# A minibinder against a two-component system response regulator from Pseudomonadota

Target sequence: MPQIPLIAIVDDDGAVRTSTANLMRSAGYEAISFASGEELLDSARLNQVNCVITDVQMPGMSGLKLQDALLARRYTRPIIFITAYPEERDRCQAFAAGALAFFSKPFDGTEMLECVSKAVNAQSESRPNETRHP

Starting binder sequence: MTEAQKIVQANIEEYKALAEEYKGFYEEAVANGESKAEQKALRSNYYEYYGRYLAALRIRRALA

Modelled complex:
């Protein structure tokens, strides 16, 4: 039985959490949401999460600090950032640490779903027979 | 079309229009340098109505 991908959503704004979870569910994913990075890190389901969508600017632990904490725990699944306050410094830091994408709020739902699809297919896919390119 | 289908279709149109209206209010508030609290409130309203719109689309599909 194929596993339904689990998407974690981290944002201190309840409307963002609910809307983004509804978006993920509309595409057939399971979604769980957290009001803070600490709640995600403390979740018993963290190791089941196939992709994290996190706000950058949050009270307490920022999304960038959450990314660092996840990496320290050897969490290697894709991380997608969203932010109402896009800054090039934050974008560069996120990508340097391996972020899959960085979106401004409000984000386009179709583009977000395409990004999540790439994230979960890369994780669940047996690598297709890759042709080596010199 | 049933009465339930008519109500759901009207909700889809209304929630989409409200979401777009709040997106516009948000963009204007950013351009005018309004407070972060005001910007957040408008952004949250956008997401509230966008979420209702998504839920209404699912209901329409279930009724089809």
């Amino acid at each position: 039985m194929p596993q339904i991908p689990l998407i974690a959503i981290v944002d201190d704004d309840g409307a963002v959490r609910t809307s983004t979870a509804n978006l993920m569910r509309s595409a057939g994913y399971e979604a769980i949401s957290f009001a803070s990075g600490e709640e995600l890190l403390d979740s018993a389901r963290l190791n089941q999460v196939n992709c994290v969508i996190t706000d950058v600017q949050m009270p307490g632990m920022s999304g960038l600090k959450l990314q660092d904490a996840l990496l320290a725990r050897r969490y290697t699944r894709p991380i997608i950032f969203i932010t109402a306050y896009p800054e090039e410094r934050d974008r560069c830091q996120a990508f340097a640490a391996g972020a899959l994408a960085f979106f401004s709020k409000p984000f386009d739902g179709t583009e977000m779903l395409e990004c999540v699809s790439k994230a979960v297919n890369a994780q669940s896919e047996s690598r297709p027979n890759e042709t080596r390119h010199p | 079309m049933t009465e339930a289908q008519k109500i759901v279709q009207a909700n889809i149109e209304e929630y989409k229009a409200l979401a777009e209206e709040y997106k516009g209010f948000y963009e204007e508030a950013v351009a005018n340098g309004e407070s972060k609290a005001e910007q957040k409130a408008l952004r949250s309203n956008y997401y509230e109505y966008y979420g209702r719109y998504l839920a209404a689309l699912r209901i329409r599909r279930a009724l089809a």

All structures and outcomes here are computed, not measured, with each replacement judged by how a model scores the predicted interface.

## The target's Y85 loop and N22 helix

What happens when the starting binder takes Q39F, in its second helix?

Result: The design ranks far lower than the start. Binder Q39 only grazes Y85, in a target loop, and with F39 the model cannot place the binder with confidence. A rigid aromatic ring may fit poorly where a flexible, polar side chain sits, though so light a contact does not explain the size of the drop. Q39 stays.

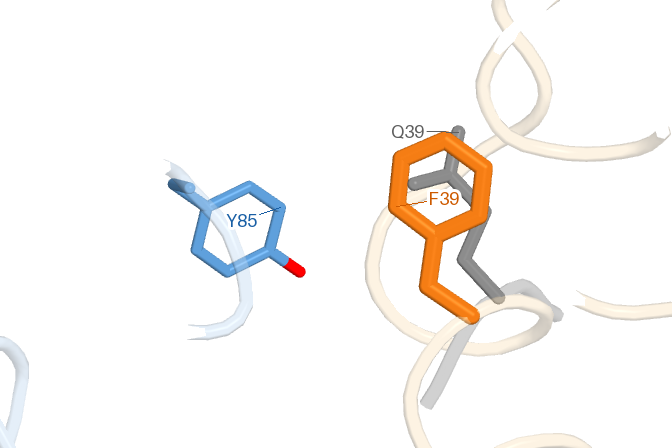
Binder replacement Q39F beside target Y85, with the old side chain in gray, the new one in orange and the target in blue. Here and below, any dashes link polar atoms that lie close in one sampled model; the text follows the consensus of the predictions, so the two can differ.

How does the starting binder fare with K36R and A55L, both in the second helix?

Result: It comes out far ahead in the prediction and becomes the best design so far. Binder R36 lies against target Y85, as K36 does, and its flat guanidinium group may suit the aromatic ring better. Binder L55 just reaches target N22, whereas A55 has no steady contact. Neither replacement can be credited alone, and both are carried forward.

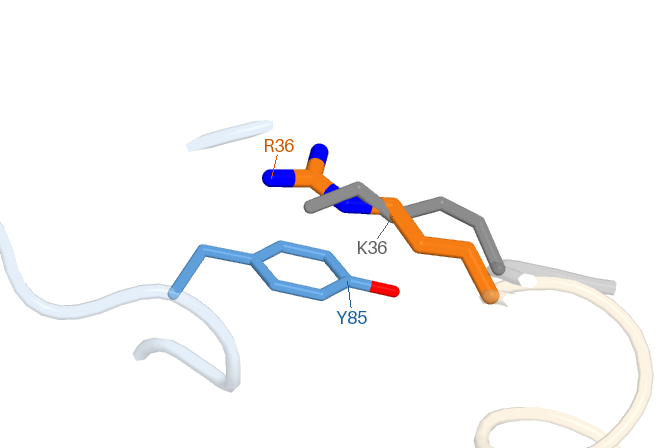
Binder replacement K36R next to target Y85.

What do L54S and L55Y do to the best design so far?

Result: This design is far inferior by the score. Binder L54 rests on N22 and L23 in a target helix, with L55 brushing N22, but the variant has no reliable placement. Serine probably gives up useful nonpolar packing, although the bulky tyrosine could also be responsible. Both leucines are kept.

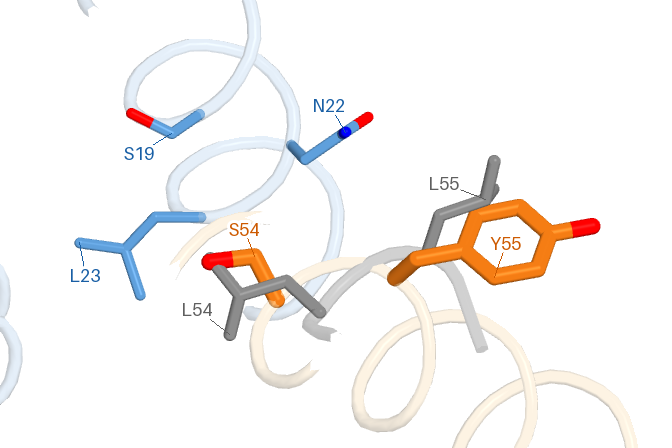
Binder replacements L54S and L55Y with target S19, N22 and L23.

## The target's loops at D12 and P106

Where does a design with K40R and Y46E rank?

Result: It ranks far below the best design so far, and neither replacement is kept. Beforehand, binder K40 forms a salt bridge with target D12 and binder Y46 lies against target P106. Afterward, the binder's position is uncertain. Arginine keeps the positive charge, while glutamate trades a ring well suited to proline for a charged group. That makes Y46E the likelier cause, but the two effects are not separated.

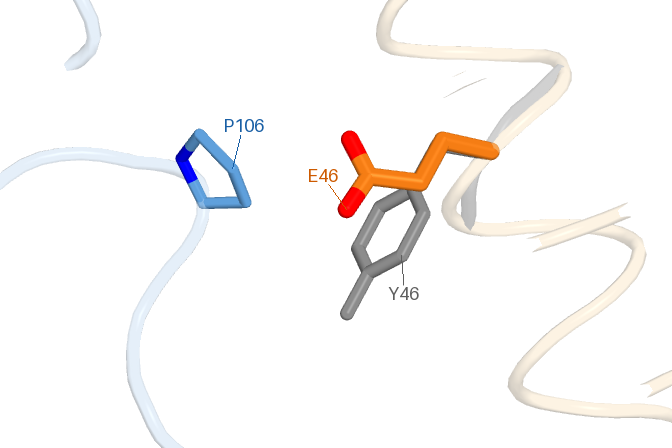
Binder replacement Y46E near target P106, with the variant laid onto the earlier design's pose.

What is the effect of K40M alone?

Result: The design is predicted to bind much more weakly, so K40 stays. Methionine is long and flexible like lysine but cannot form the salt bridge to target D12, and the model finds no convincing arrangement of the complex. This suggests that a positive charge is useful near the acidic loop holding target D12 and D13.

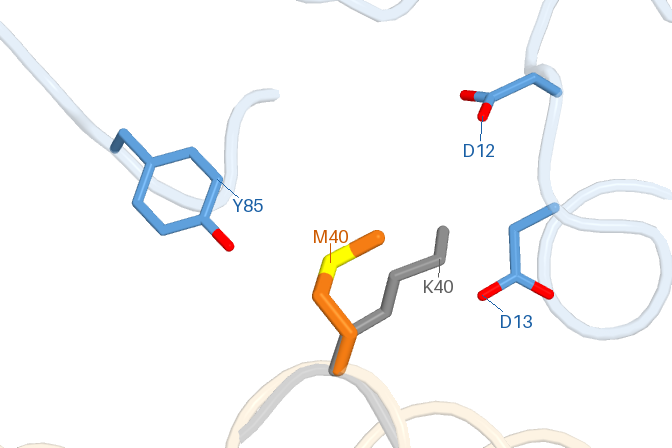
Binder replacement K40M with target D12, D13 and Y85, the variant superimposed on the earlier design's pose.

## The edges of the site, at target S26 and A84

How does R58I, near the end of the binder's second helix, change the ranking?

Result: The design ranks higher and becomes the best design so far, so I58 is carried forward. Both the old and the new side chain pack against target R25 and S26. Isoleucine may supply that packing with less flexibility to lose, and without placing a positive charge beside the target's arginine.

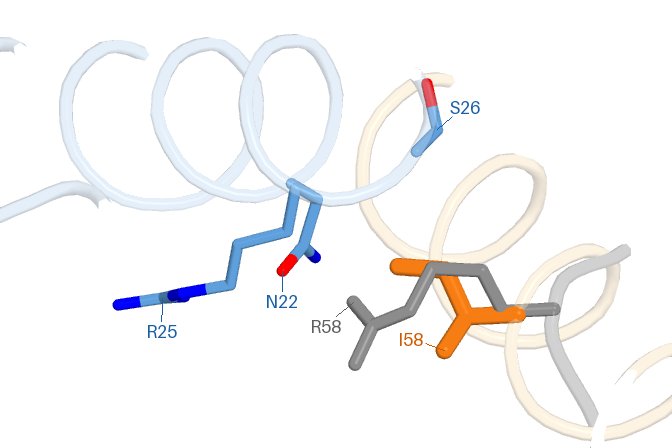
Binder replacement R58I among target N22, R25 and S26.

What follows from R43H, earlier in the same helix?

Result: The variant falls far behind in the prediction. Binder R43 lies against both A84 and K105 of the target, whereas H43 keeps only K105. Histidine is shorter, and it may be unable to span the two target loops as arginine does. R43 is retained.

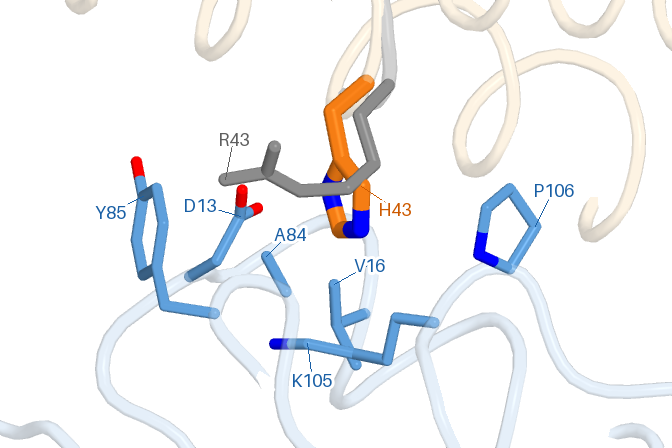
Binder replacement R43H with target D13, V16, A84, Y85, K105 and P106.

How do R36V and L55F fare together?

Result: The pair is far inferior by the score and is dropped. Binder R36 packs against target Y85, which the short V36 hardly reaches. Binder F55, like L55, only skims target N22. The visible loss is therefore at position 36, and valine is also less favorable in a helix, but a cost from phenylalanine cannot be excluded.

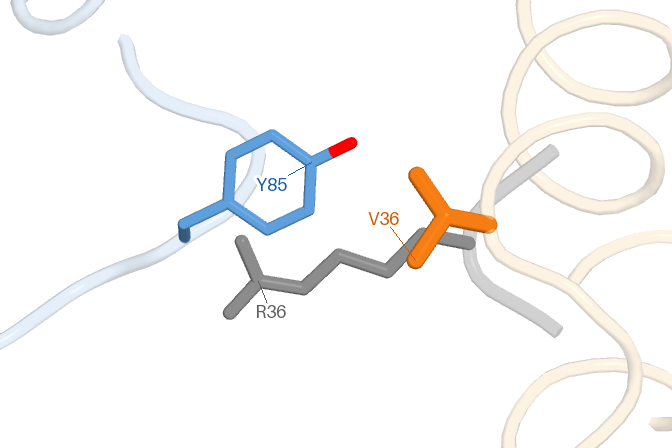
Binder replacement R36V beside target Y85.

## The target's S19 helix face and neighboring loops

What happens with G51S, in the binder's second helix?

Result: Predicted binding is much weaker, and G51 stays. The backbone of binder G51 forms a hydrogen bond with target N22. S51 also bonds to N22 and adds packing against target S19, but contacts change elsewhere. Binder I58 loses target R25, and binder R61 loses its hydrogen bond to the backbone of target S26. Binder K40 regains the salt bridge to target D12, which the best design so far lacks, while binder R43 comes close to the like charge of target K105. A plausible reading is that the helices meet so closely here that even a small side chain changes how the binder sits.

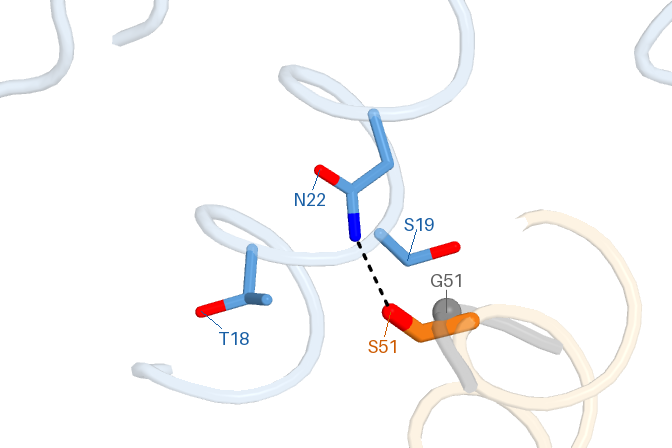
Binder replacement G51S facing target T18, S19 and N22.

Where does the combination of R43Y and R61T place?

Result: It ranks far lower than the best design so far, and both arginines remain. Binder Y43 still meets target A84 and K105, but T61 makes no steady contact, so the hydrogen bond to the backbone of target S26 is gone. K23, in the binder's first helix, also loses its packing against target P106. Threonine may be too short, or tyrosine may substitute poorly for arginine despite touching the same residues. This design cannot distinguish the two.

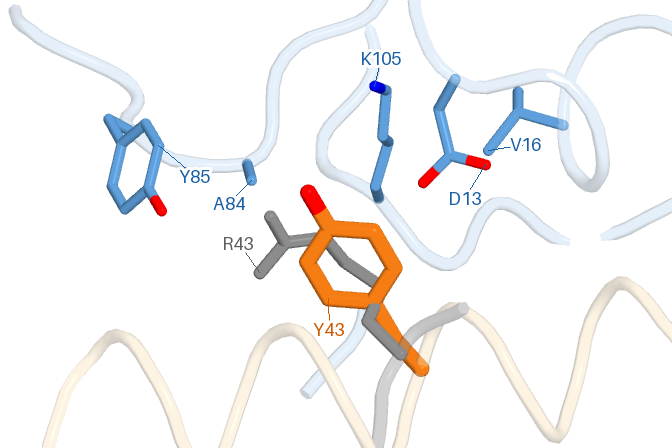
Binder replacement R43Y with target D13, V16, A84, Y85 and K105.

What does Y47I do in the middle of the binder's second helix?

Result: The design comes out far behind in the prediction. Binder Y47 nestles between A15, V16 and S19 of the target helix and K105, P106 and F107 of the adjoining target loop, and it hydrogen-bonds to the backbone of F107. With I47, the binder has no dependable placement. Isoleucine is nonpolar, but it probably lacks the reach to fill this pocket, and its side chain cannot form a hydrogen bond. Y47 is kept.

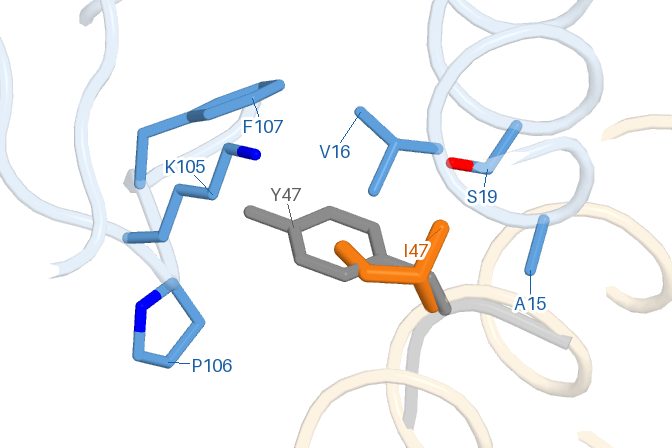
Binder replacement Y47I, overlaid on the earlier design's pose, with target A15, V16, S19, K105, P106 and F107.

## The target's charged patches at R25 and D13

How does I58E compare with the best design so far?

Result: It is inferior by the score, so I58 stays. Glutamate might be expected to pair with target R25, yet binder E58 loses that contact and packs only against target S26. The hydrogen bond from binder R61 to the S26 backbone disappears too. With both arginine and glutamate ranking below isoleucine, this position seems to favor nonpolar packing over either charge.

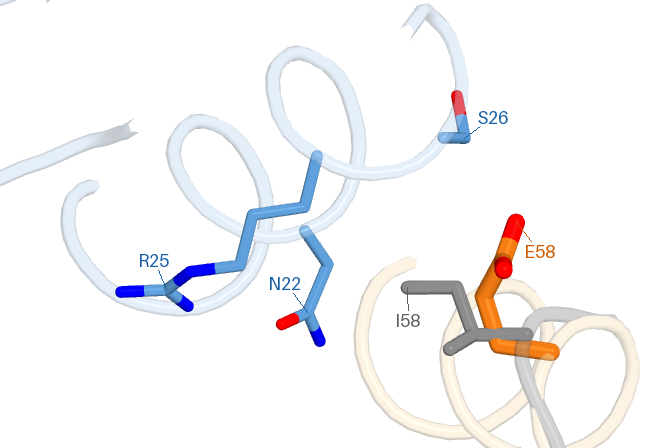
Binder replacement I58E near target N22, R25 and S26.

What comes of S44W, in the binder's second helix?

Result: The design is predicted to bind far more weakly and is set aside. Binder S44 forms a hydrogen bond with target D13, while W44 leans on target A15 instead. The new nonpolar contact apparently does not make up for the lost bond, and the large ring may be hard to accommodate.

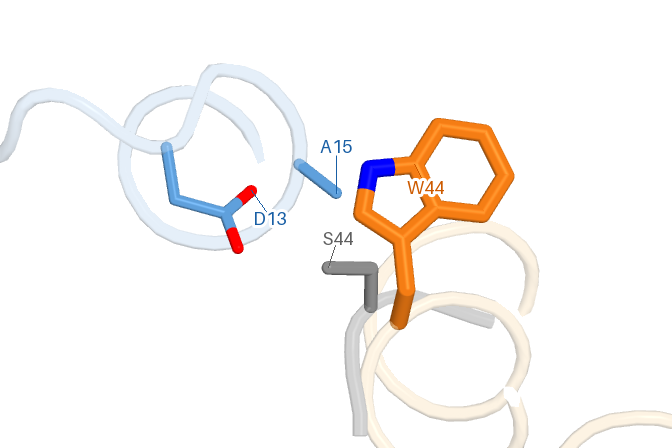
Binder replacement S44W with target D13 and A15.

And what comes of S44A at the same position?

Result: This design also ranks far lower, and S44 stays. Binder A44 makes only glancing contact with target D13 and A15. Alanine is close to serine in size and favors helices, so bulk is an unlikely explanation here. The comparison points to the serine hydroxyl and its hydrogen bond to D13.

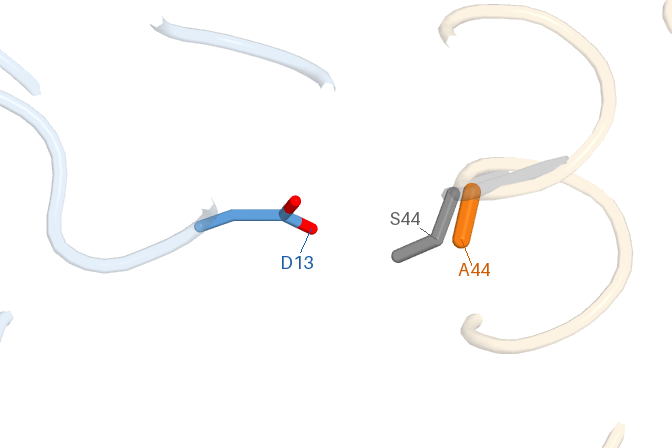
Binder replacement S44A beside target D13.

## The target's loop from K105 to F107

How does a design carrying Y46L and L55M perform?

Result: It is far inferior by the score, and neither replacement is adopted. In the best design so far, binder Y46 rests against target P106 and binder L55 lightly touches target N22. The model cannot settle the variant on the target. Both designs that replace Y46 fare badly, which fits a preference for an aromatic ring against proline, but each includes a second replacement that could contribute.

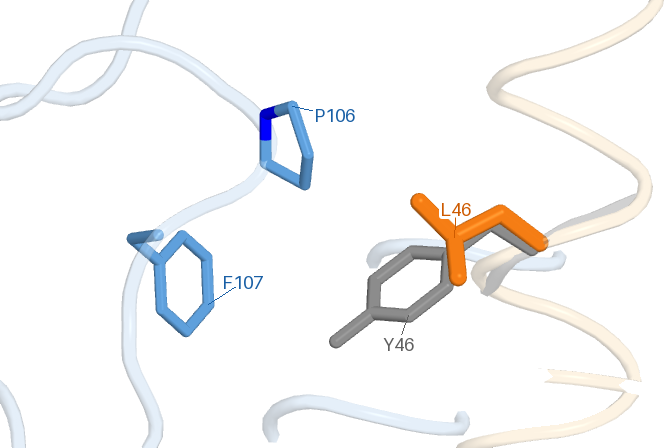
Binder replacement Y46L near target P106 and F107, with the variant placed on the earlier design's pose.

What is the outcome of Y47V?

Result: Binding is predicted to be much weaker, so Y47 remains. As with isoleucine, no trustworthy arrangement of the complex emerges. Valine is smaller still, and presumably can neither bridge the target's helix and loop nor replace the hydrogen bond to the backbone of target F107. These two designs do not reveal how much of tyrosine's value lies in its ring and how much in its hydroxyl.

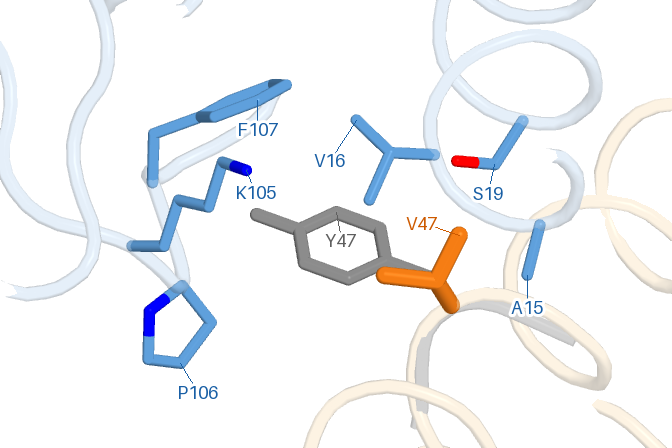
Binder replacement Y47V, superimposed on the earlier design's pose, with target A15, V16, S19, K105, P106 and F107.

## Along the target from D13 to S26

What happens with Y50K, in the binder's second helix?

Result: The design comes out ahead in the prediction, and K50 is carried forward in the new best design so far. Binder Y50 grazes target S19, L23 and G109, while K50 grazes only S19. The contacts do not explain the gain. One possibility is that the loosely engaged ring contributes little, and a flexible side chain lets its neighbors settle better.

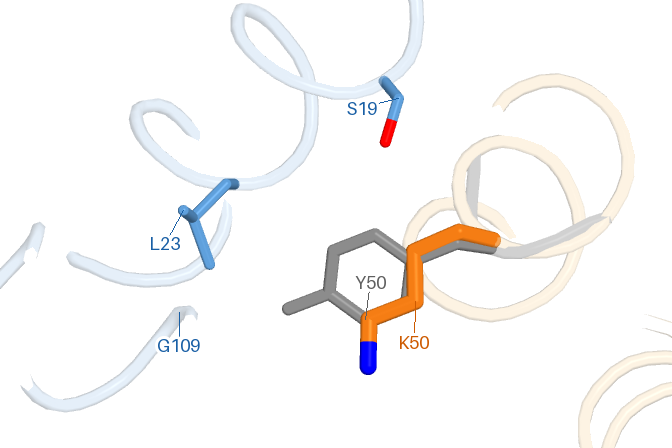
Binder replacement Y50K with target S19, L23 and G109.

Where does S44R leave the design?

Result: It ranks far below the best design so far. Arginine could in principle form a salt bridge with target D13, but binder R44 holds no steady contact with the target, and the binder shifts position. Like tryptophan and alanine, it loses the hydrogen bond that S44 makes to D13. The geometry seems to call for a short hydrogen-bond donor, and S44 is retained.

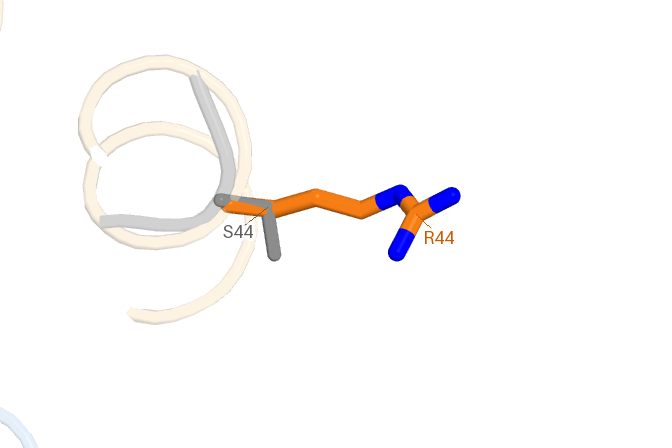
Binder replacement S44R, with the old binder laid onto the new pose and no target residue near enough to be drawn.

What do K50L and I58L do together?

Result: The design is about level by the score, so K50 and I58 stay. Binder L50 packs against target S19, which K50 only brushes. Binder L58 keeps target R25 and S26 but lacks the contact with target N22 that I58 makes in the best design so far. Both replacements may be neutral, or a gain at one position may offset a loss at the other.

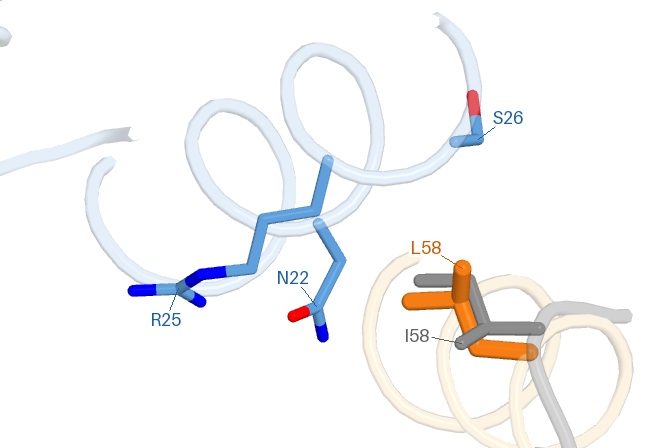
Binder replacement I58L among target N22, R25 and S26.

## The whole interface

The best design overall carries K36R, Y50K, A55L and R58I. It ranks far higher than the start, and its interface is predicted with confidence.

Final binder sequence: MTEAQKIVQANIEEYKALAEEYKGFYEEAVANGESRAEQKALRSNYYEYKGRYLLALIIRRALA

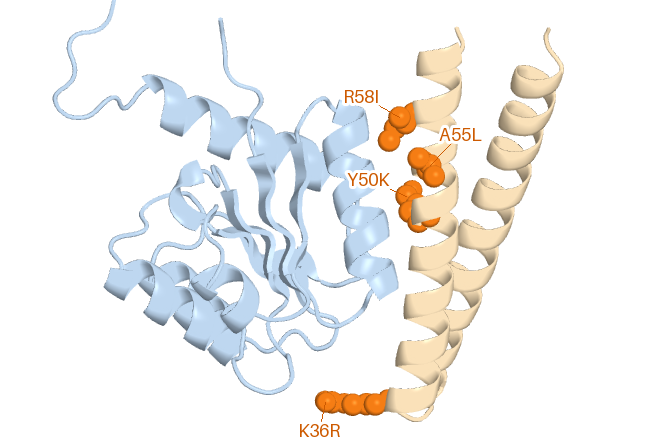
The whole final complex, with the target in pale blue, the binder in pale orange and the side chains that differ from the start as orange spheres.

The predictions favor a binder that lays one helix along the target's helix from A15 to S26 and across the neighboring loops. At the center, they favor tyrosine at binder position 47, filling the space between helix and loop and bonding to the backbone of target F107. On either side they favor small residues: serine at 44, to bond with target D13, and glycine at 51, where the backbone meets target N22. Single replacements support all three choices.

Toward the target's loops, the predictions favor long polar or positive side chains. Binder R43 spans target A84 and K105, and Q39 is preferred to phenylalanine. K40 is preferred to methionine, although its salt bridge to target D12 is absent from the final model. At the other end, they favor a branched nonpolar residue at binder position 58, against target R25 and S26. Binder position 50 does better with lysine than with tyrosine and may also accept leucine.

Other preferences rest on paired replacements and are less certain: binder R36 against target Y85, binder Y46 against target P106, binder leucines at 54 and 55 near target N22, and binder R61 reaching the backbone of target S26. Y26, in the binder's first helix, also lies against target P106 but is untested.

The predictions argue against short branched side chains at binder position 47, giving up the hydroxyl at 44, adding even a serine side chain at 51, shortening 43 to histidine, and placing either charge at 58. They also give no reward for simply setting an opposite charge near target D13 or R25, where fit and reach appear to matter more.